The target is a DUF4286 domain-containing protein from Cytophagales: MVVYNVTMNVDSGIEKDWFQWMKDIHIKNVIETGYFVDCKVFQLISDEPQGTTYAFQYFADAYEDVLKYQEEHGARLQMEVVSRYGDKVMSFRTMLEQVHQHIG

The starting binder is a nanobody of 123 residues: EVQVVESGGGLVQPGGSLRLSCAASGFTSGTTVLSIAWYRQAPGNQHERVAIIYRDGYTIYPDSVKGRFTISRDNAKNTGYLQMNSLKSEDTAVYYCARRVIDRSSGEYARYWGQGTQVTVSS

Co-folded model of the target and the binder:
């Protein structure tokens, strides 16, 4: 299991519109490429001076799935966010591999 | 009701070939298939993905089967296939087909599994 983690810092003035659009449109567009099986969205719990930070965790079965997603769809889907919100949303991407699961 | 049914398993000698089929039925007209994948499980092992074909036609195989297995699909028949060549004893497993879909009328995503088909590679 691999997580393609997209961290976004969003300006407070557009946060409500941006989050609704992310849920209704953008996340669905990412999932509908077929490379990810799930998406979990987390908000950073902190006192941030600039905007609100969210983590969009897209789950893939293997690392190769994330790499091929990035090759075939990554630039187009990143531009989907950039073209709509410009500098009001700043993002960066990390990849995480699951190395253990402890079931409680 | 959506059903996924695997077929084409059986007993084969080492070096032989089999073609598995994954037939699906019960999808609404608004359903889009996002991926078709084949998994296998031998006794005592976890599931291993041996092939996937995405909506855009791109395919991925692990090194254990690359060059020997080929996934394909026939969208008109709503069927996926796994061609397995140069079979080895370590390929002995139950093979499962998985389909991921979105129903655009409901906006729901789903993953459907078949019941599996046994492949046995033995002298």
């Amino acid at each position: 299991m691999v997580v393609y983690n997209v961290t976004m810092n969003v300006d407070s003035g557009i946060e409500k519109d941006w989050f609704q659009w992310m849920k209704d449109i953008h996340i669905k567009n990412v999932i509908e490429t077929g490379y990810f099986v799930d998406c979990k969205v987390f908000q950073l719990i902190s006192d941030e001076p600039q905007g609100t930070t969210y983590a969009f965790q897209y789950f893939a079965d293997a690392y190769e799935d994330v790499l091929k997603y990035q090759e075939e769809h990554g630039a187009r889907l990143q531009m989907e966010v950039v073209s709509r919100y410009g500098d009001k949303v700043m993002s960066f991407r990390t990849m995480l591999e699951q190395v253990h699961q402890h079931i409680g | 009701e959506v059903q996924v049914v695997e077929s084409g398993g059986g007993l084969v000698q080492p070096g032989g070939s089999l073609r598995l089929s994954c037939a699906a039925s019960g999808f609404t007209s608004g359903t889009t298939v996002l991926s078709i994948a084949w998994y296998r499980q031998a006794p005592g092992n976890q599931h291993e993905r041996v092939a996937i074909i995405y909506r855009d036609g791109y395919t991925i195989y692990p090194d254990s089967v690359k060059g020997r297995f080929t996934i394909s699909r026939d969208n008109a028949k709503n069927t996926g296939y796994l061609q397995m060549n140069s079979l080895k004893s370590e390929d002995t497993a139950v093979y499962y087909c998985a389909r991921r879909v979105i129903d655009r009328s409901s906006g729901e995503y789903a993953r459907y599994w078949g019941q599996g088909t046994q492949v046995t590679v033995s002298s």

The site includes the target's helical residues I31, E32 and T33, the loop from G34 to F36, and strand residue V37. Beside them lies a largely acidic stretch with D61, E64, D65, K68, E72 and H73. Numbering runs sequentially along each chain, without an antibody scheme. Every structure here, and every gain, loss or tie, is computed rather than measured.

The binder's R55, in CDR2, hydrogen-bonds to the backbone of target E32. Is the binder predicted to bind better with R55P?

No, worse, and the starting design stays. The variant has no reliable pose. Proline cannot donate a hydrogen bond and restricts the backbone, either of which could matter.

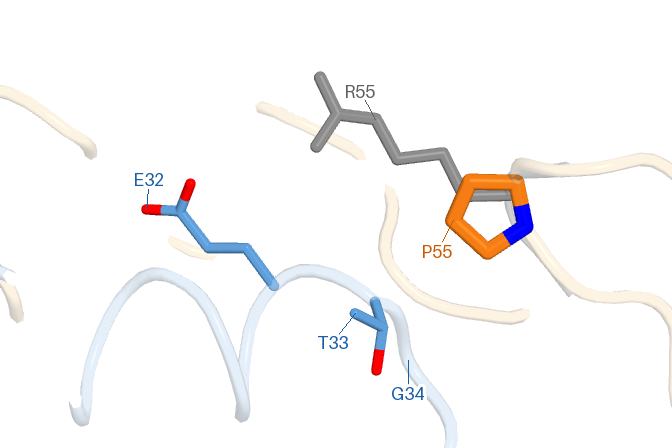
R55P near target E32, T33 and G34, with the old side chain gray, the new one orange and target residues blue. Dashes in these pictures mark polar contacts in a single prediction; the text goes by what most predictions agree on, which may be fewer bonds.

In CDR1, the binder's L34 rests against target E32. Should the L34Y variant bind more tightly or more loosely than the starting design?

More loosely, by prediction. Its placement on the target is uncertain; perhaps the aromatic ring is too bulky for the space leucine fills.

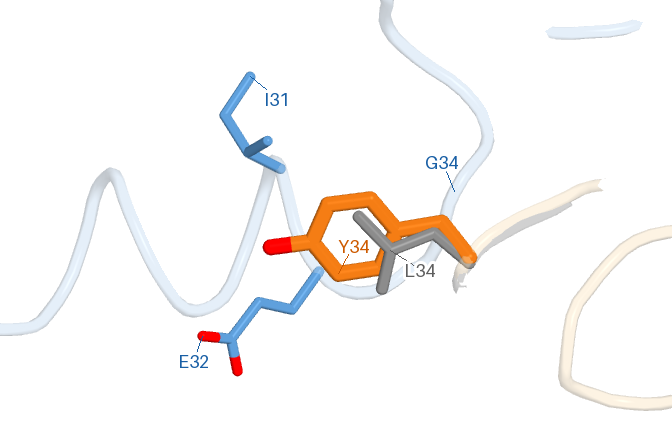
L34Y beside target I31, E32 and G34.

The binder's I102, in CDR3, also lies against target E32. Is I102V deleterious to predicted binding?

No, it is advantageous, and this becomes the best design so far. Valine keeps the contact, binder Y109 gains a hydrogen bond to target E32, and binder R111 loses its salt bridge to target D61. The smaller side chain may let CDR3 settle differently around the glutamate.

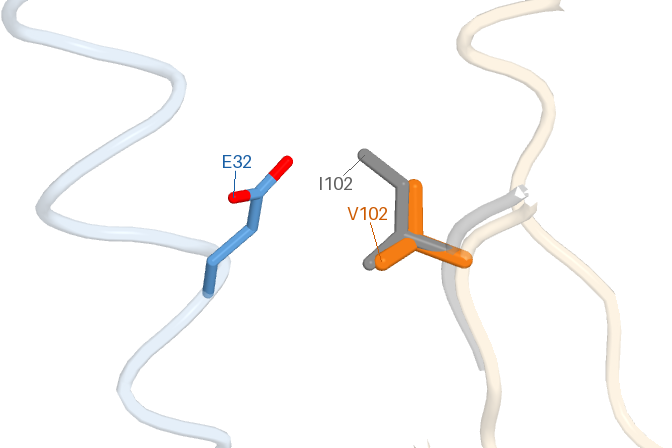
I102V beside target E32.

The binder's R100, in CDR3, hydrogen-bonds to the target's F36 backbone and leans on its V37. Does R100Y improve predicted binding?

No, it is far worse, with no dependable pose. A rigid ring probably cannot reproduce the way arginine's flexible chain brings hydrogen-bond donors to the target backbone.

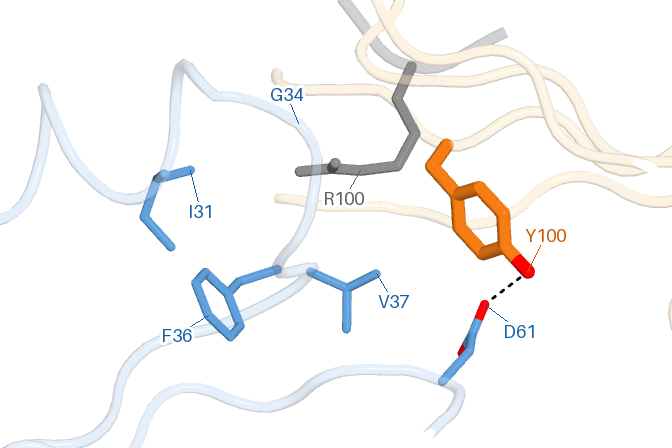
R100Y with target I31, G34, F36, V37 and D61.

Would L34I, which reshapes the binder's CDR1 contact with target E32, give tighter or looser binding than the best design so far?

Much looser, in the prediction, and no clear bound arrangement emerges. Isoleucine matches leucine in size but branches nearer the backbone, suggesting that shape matters here beyond hydrophobicity.

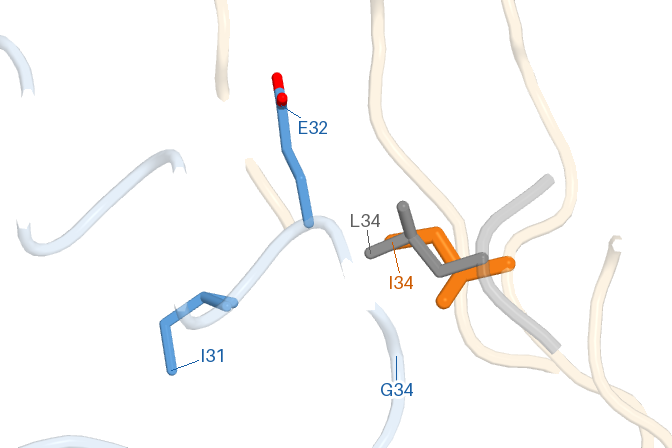
L34I near target I31, E32 and G34.

L34H puts a polar ring in place of the same binder leucine against target E32. Is it deleterious?

Yes, predicted binding falls sharply, and the variant cannot be placed reliably. Flat, polar histidine may be a poor match for the surface leucine covers.

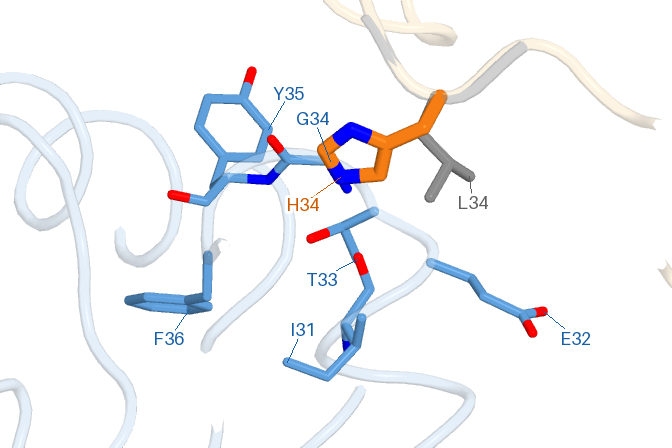
L34H laid onto the earlier design's pose, with target residues I31 through F36.

The target E32 that binder L34 touches is acidic. Does the binder do better with the positive charge of L34K?

No, it is predicted to bind far worse and has no trustworthy pose. Leucine probably touches the glutamate's nonpolar portion, so an opposite charge need not help.

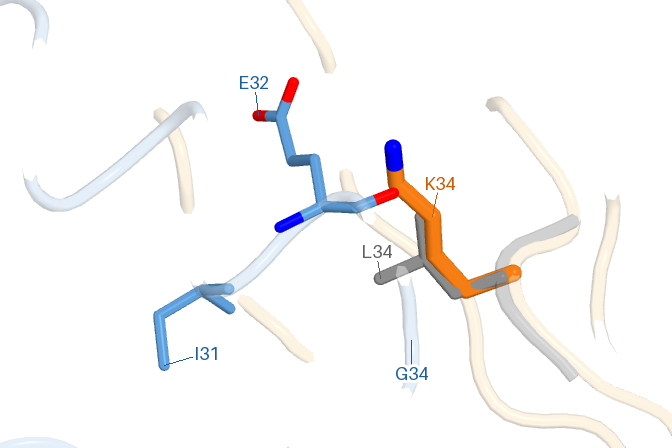
L34K overlaid on the earlier design's pose, near target I31, E32 and G34.

The binder's S35, in CDR1, only grazes target G34. Does S35K tighten or loosen predicted binding?

It loosens it greatly, leaving the pose unresolved. A small residue with little contact may still occupy a spot that has no room for a long, charged chain.

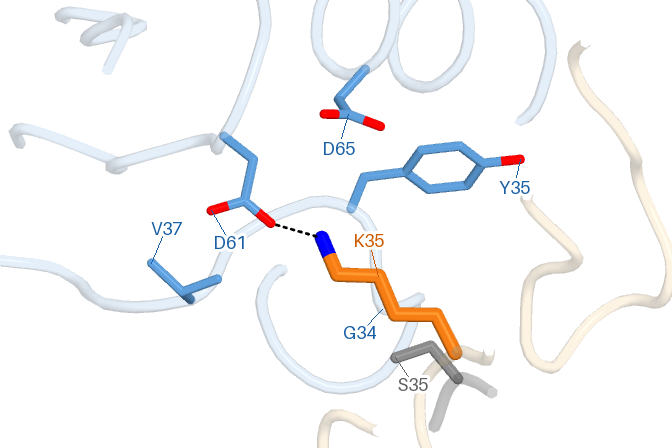
S35K with target G34, Y35, V37, D61 and D65.

Is R55S, which shortens the binder's CDR2 residue bonded to the target's E32 backbone, deleterious?

Yes, severely so in the computation, which yields no convincing complex. Since serine and proline both lose ground, arginine's reach, and perhaps its charge, seem to count.

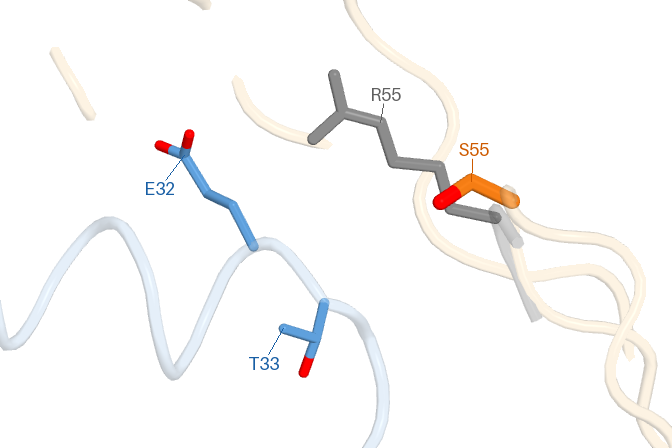
R55S laid onto the earlier design's pose, beside target E32 and T33.

The binder's D56, in CDR2, hydrogen-bonds to target Y35 and H73 and sits against that tyrosine. Is binding expected to improve with D56Y?

No, it is expected to be far worse. The new contacts cannot be established, but a large ring would plausibly disrupt the bonds made by a compact carboxylate.

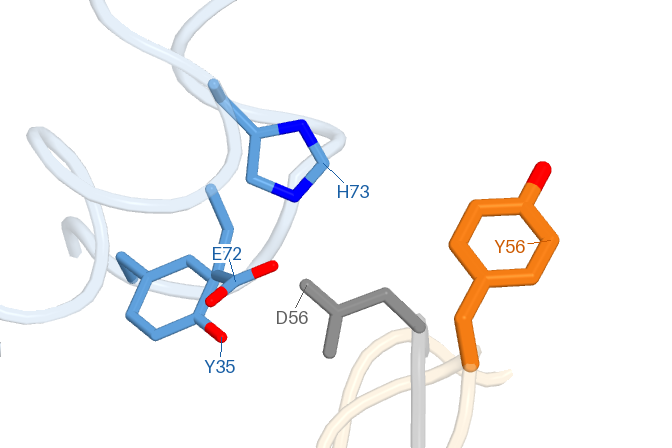
D56Y overlaid on the earlier design's pose, with target Y35, E72 and H73.

The binder's Y58, in CDR2, lies against target K68 and E72 and hydrogen-bonds to the latter. Should the Y58V variant bind more tightly or more loosely?

More tightly, by prediction, and Y58V is carried forward with I102V. Valine touches both residues without the hydrogen bond. Binder R111 regains its salt bridge to target D61, while binder V102 leaves target E32 and binder D56 comes near the like charge of target E72. Compact nonpolar packing may suit this helix better, and an exposed hydrogen bond often adds little.

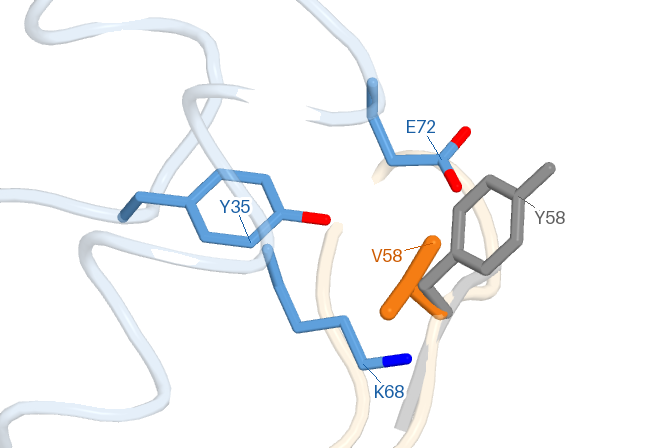
Y58V near target Y35, K68 and E72.

D56E lengthens the binder's CDR2 acid, which bonds to target Y35 and H73 close to target E72. Is this replacement deleterious?

Yes, predicted binding is weaker. Glutamate keeps the same contacts, but binder R55 loses its hydrogen bond to the target's E32 backbone. Accommodating the extra carbon may shift the neighboring residue.

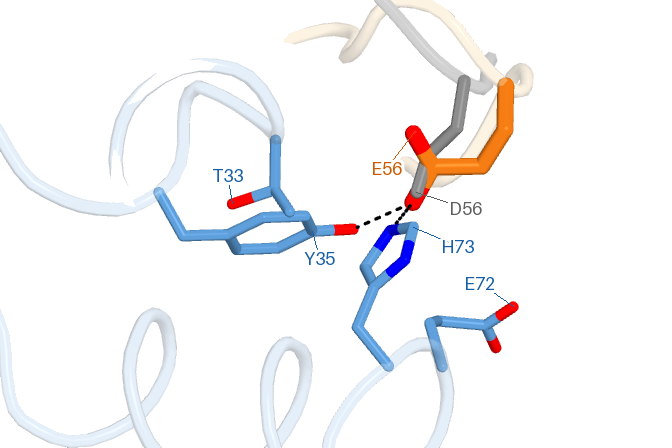
D56E with target T33, Y35, E72 and H73.

The binder's R100 now bonds to the backbone of target G34 and F36 while touching target V37. Does R100T give better predicted binding?

No, far worse, and the binder's position becomes uncertain. Threonine is probably too short to reach from CDR3 to that backbone.

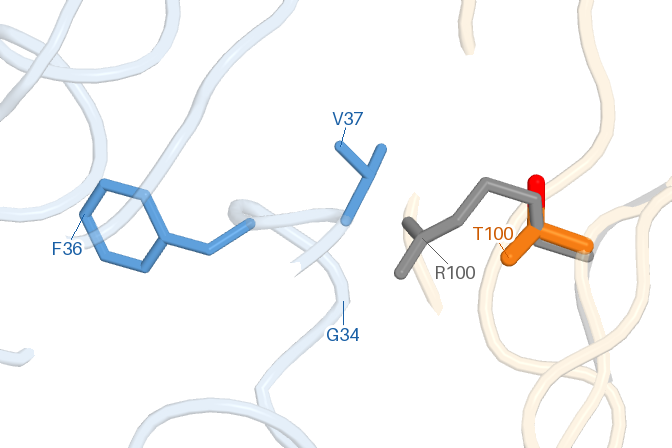
R100T laid onto the earlier design's pose, near target G34, F36 and V37.

With R100S replacing that same binder arginine at target G34, F36 and V37, is modelled binding tighter or looser?

Much looser. Serine makes no lasting contact with the target. Binder Y109 moves from target I31 to target V37, and binder L34 picks up target G34, but this packing apparently cannot make up for the lost backbone hydrogen bonds.

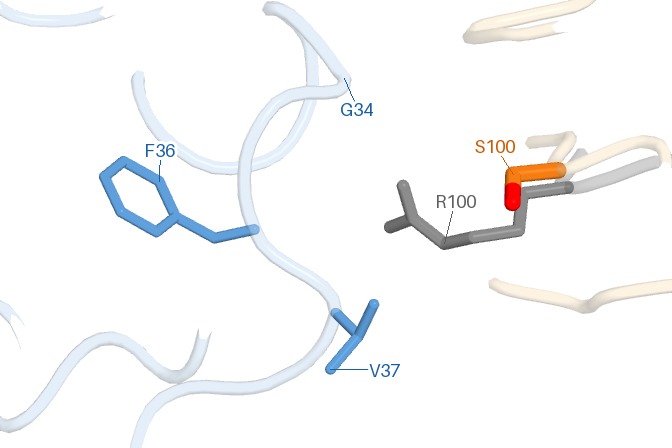
R100S beside target G34, F36 and V37.

The binder's Y54, in CDR2, covers target G34 and Y35 and hydrogen-bonds to target D65. Is removing its hydroxyl with Y54F deleterious?

No, it is predicted to be advantageous, and Y54F joins the best design so far. Phenylalanine lies against all three target residues, and binder V102 again touches target E32. The ring seems to be the useful part; the hydroxyl's bond may not repay the cost of shedding water.

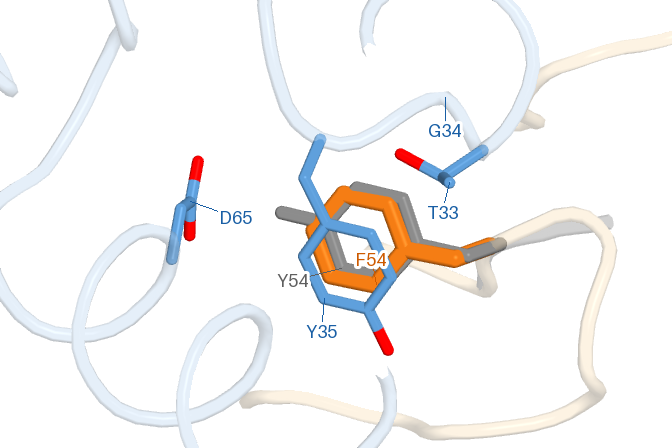
Y54F with target T33, G34, Y35 and D65.

In CDR3, the binder's R111 forms a salt bridge with target D61. Is predicted binding better with R111K?

No, about the same, so arginine stays. Lysine keeps the charge but finds no consistent partner, which suggests that this salt bridge contributes little.

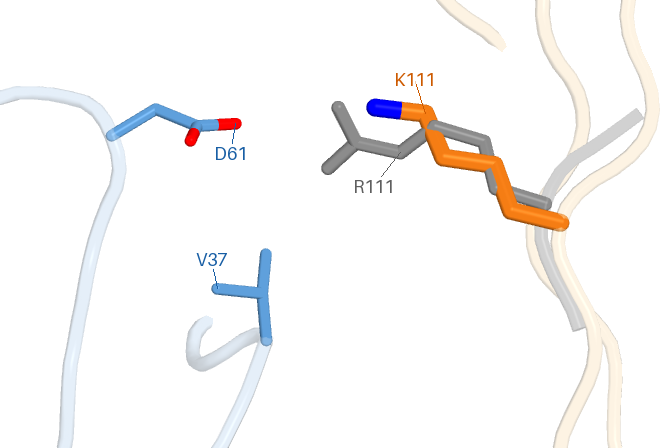
R111K near target V37 and D61.

Would L34R, placing arginine where the binder's CDR1 leucine meets target E32, tighten or loosen binding?

It is predicted to loosen it greatly, with no well-defined pose. As with lysine, a long cationic chain seems unable to stand in for leucine's fit.

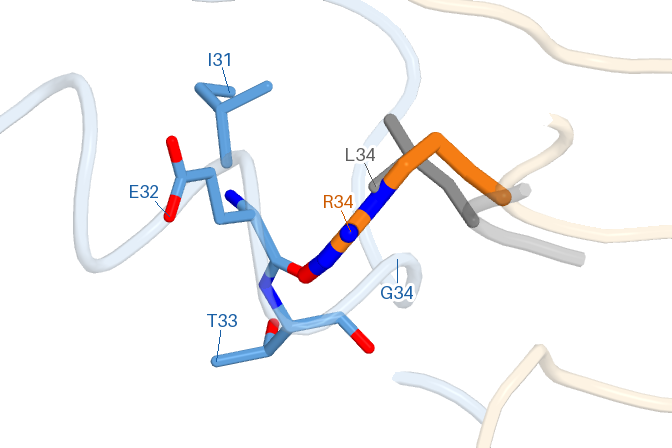
L34R beside target I31, E32, T33 and G34.

Is R100S deleterious now that the binder carries F54, with R100 still bonded to the target's G34 and F36 backbone and touching its V37?

Yes, predicted binding again drops steeply, this time without a reliable pose. The change in CDR2 apparently does not relieve the need for this arginine.

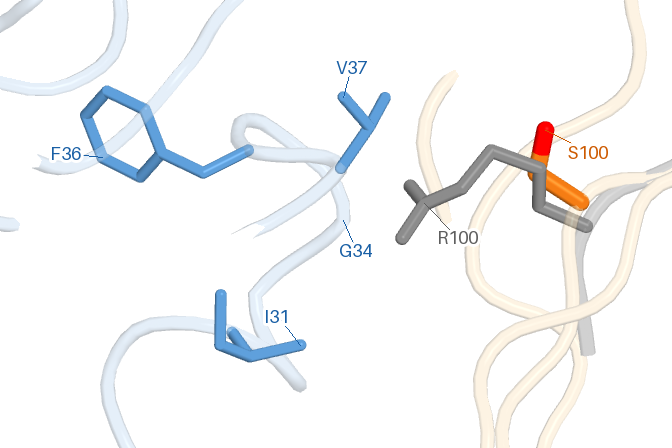
R100S overlaid on the earlier design's pose, with target I31, G34, F36 and V37.

The binder's V58 rests on target K68 and E72. Does restoring the CDR2 tyrosine with V58Y give tighter or looser predicted binding?

Far looser, so valine stays. The variant cannot be positioned with confidence, although earlier designs with Y58 can. Tolerance for this ring may depend on binder position 54, but the contacts do not explain the size of the drop.

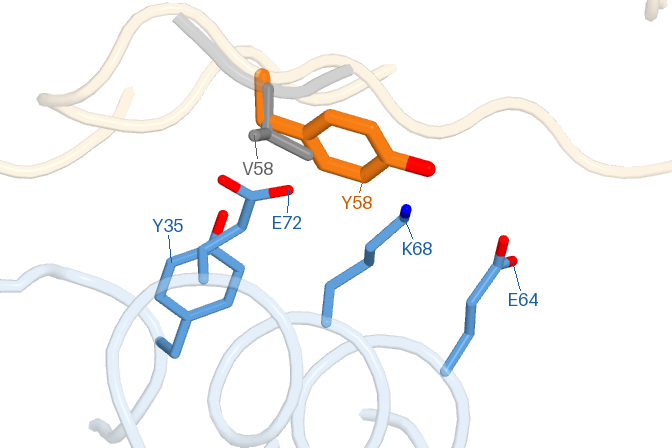
V58Y near target Y35, E64, K68 and E72.

The best design overall carries Y54F, Y58V and I102V, ranks far above the start and has a confidently predicted interface: EVQVVESGGGLVQPGGSLRLSCAASGFTSGTTVLSIAWYRQAPGNQHERVAIIFRDGVTIYPDSVKGRFTISRDNAKNTGYLQMNSLKSEDTAVYYCARRVVDRSSGEYARYWGQGTQVTVSS

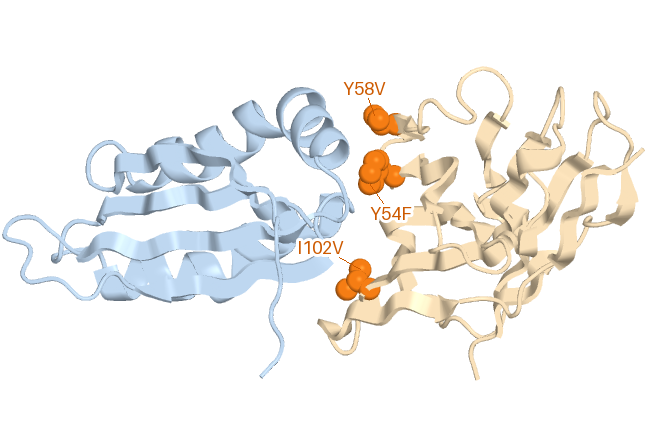
The final complex, with the target pale blue, the binder pale orange and the side chains changed by Y54F, Y58V and I102V as orange spheres.

The predictions favor a binder that reaches the target's backbone with arginines: R100 to target G34 and F36, and R55 to target E32. They also favor leucine at binder position 34, against target E32, and a short acid at binder position 56, bonded to target Y35 and H73. Every replacement tried at these positions lowers predicted binding, even the conservative L34I and D56E.

Around them, the predictions prefer plain nonpolar side chains on the binder: phenylalanine at 54 over target G34, Y35 and D65, valine at 58 against target K68 and E72, and valine at 102 beside target E32. The binder's R111 can become lysine with little computed effect. Its R49 pairs with target D65, its I60 touches target E64, D65 and K68, and its Y109 meets target I31 and E32, though no variant tests these three.

The predictions argue against shortening the arginines that hold the target backbone, placing bulky rings at binder positions 34, 56, 58 or 100, and adding positive charge at binder positions 34 or 35 merely because the site is acidic.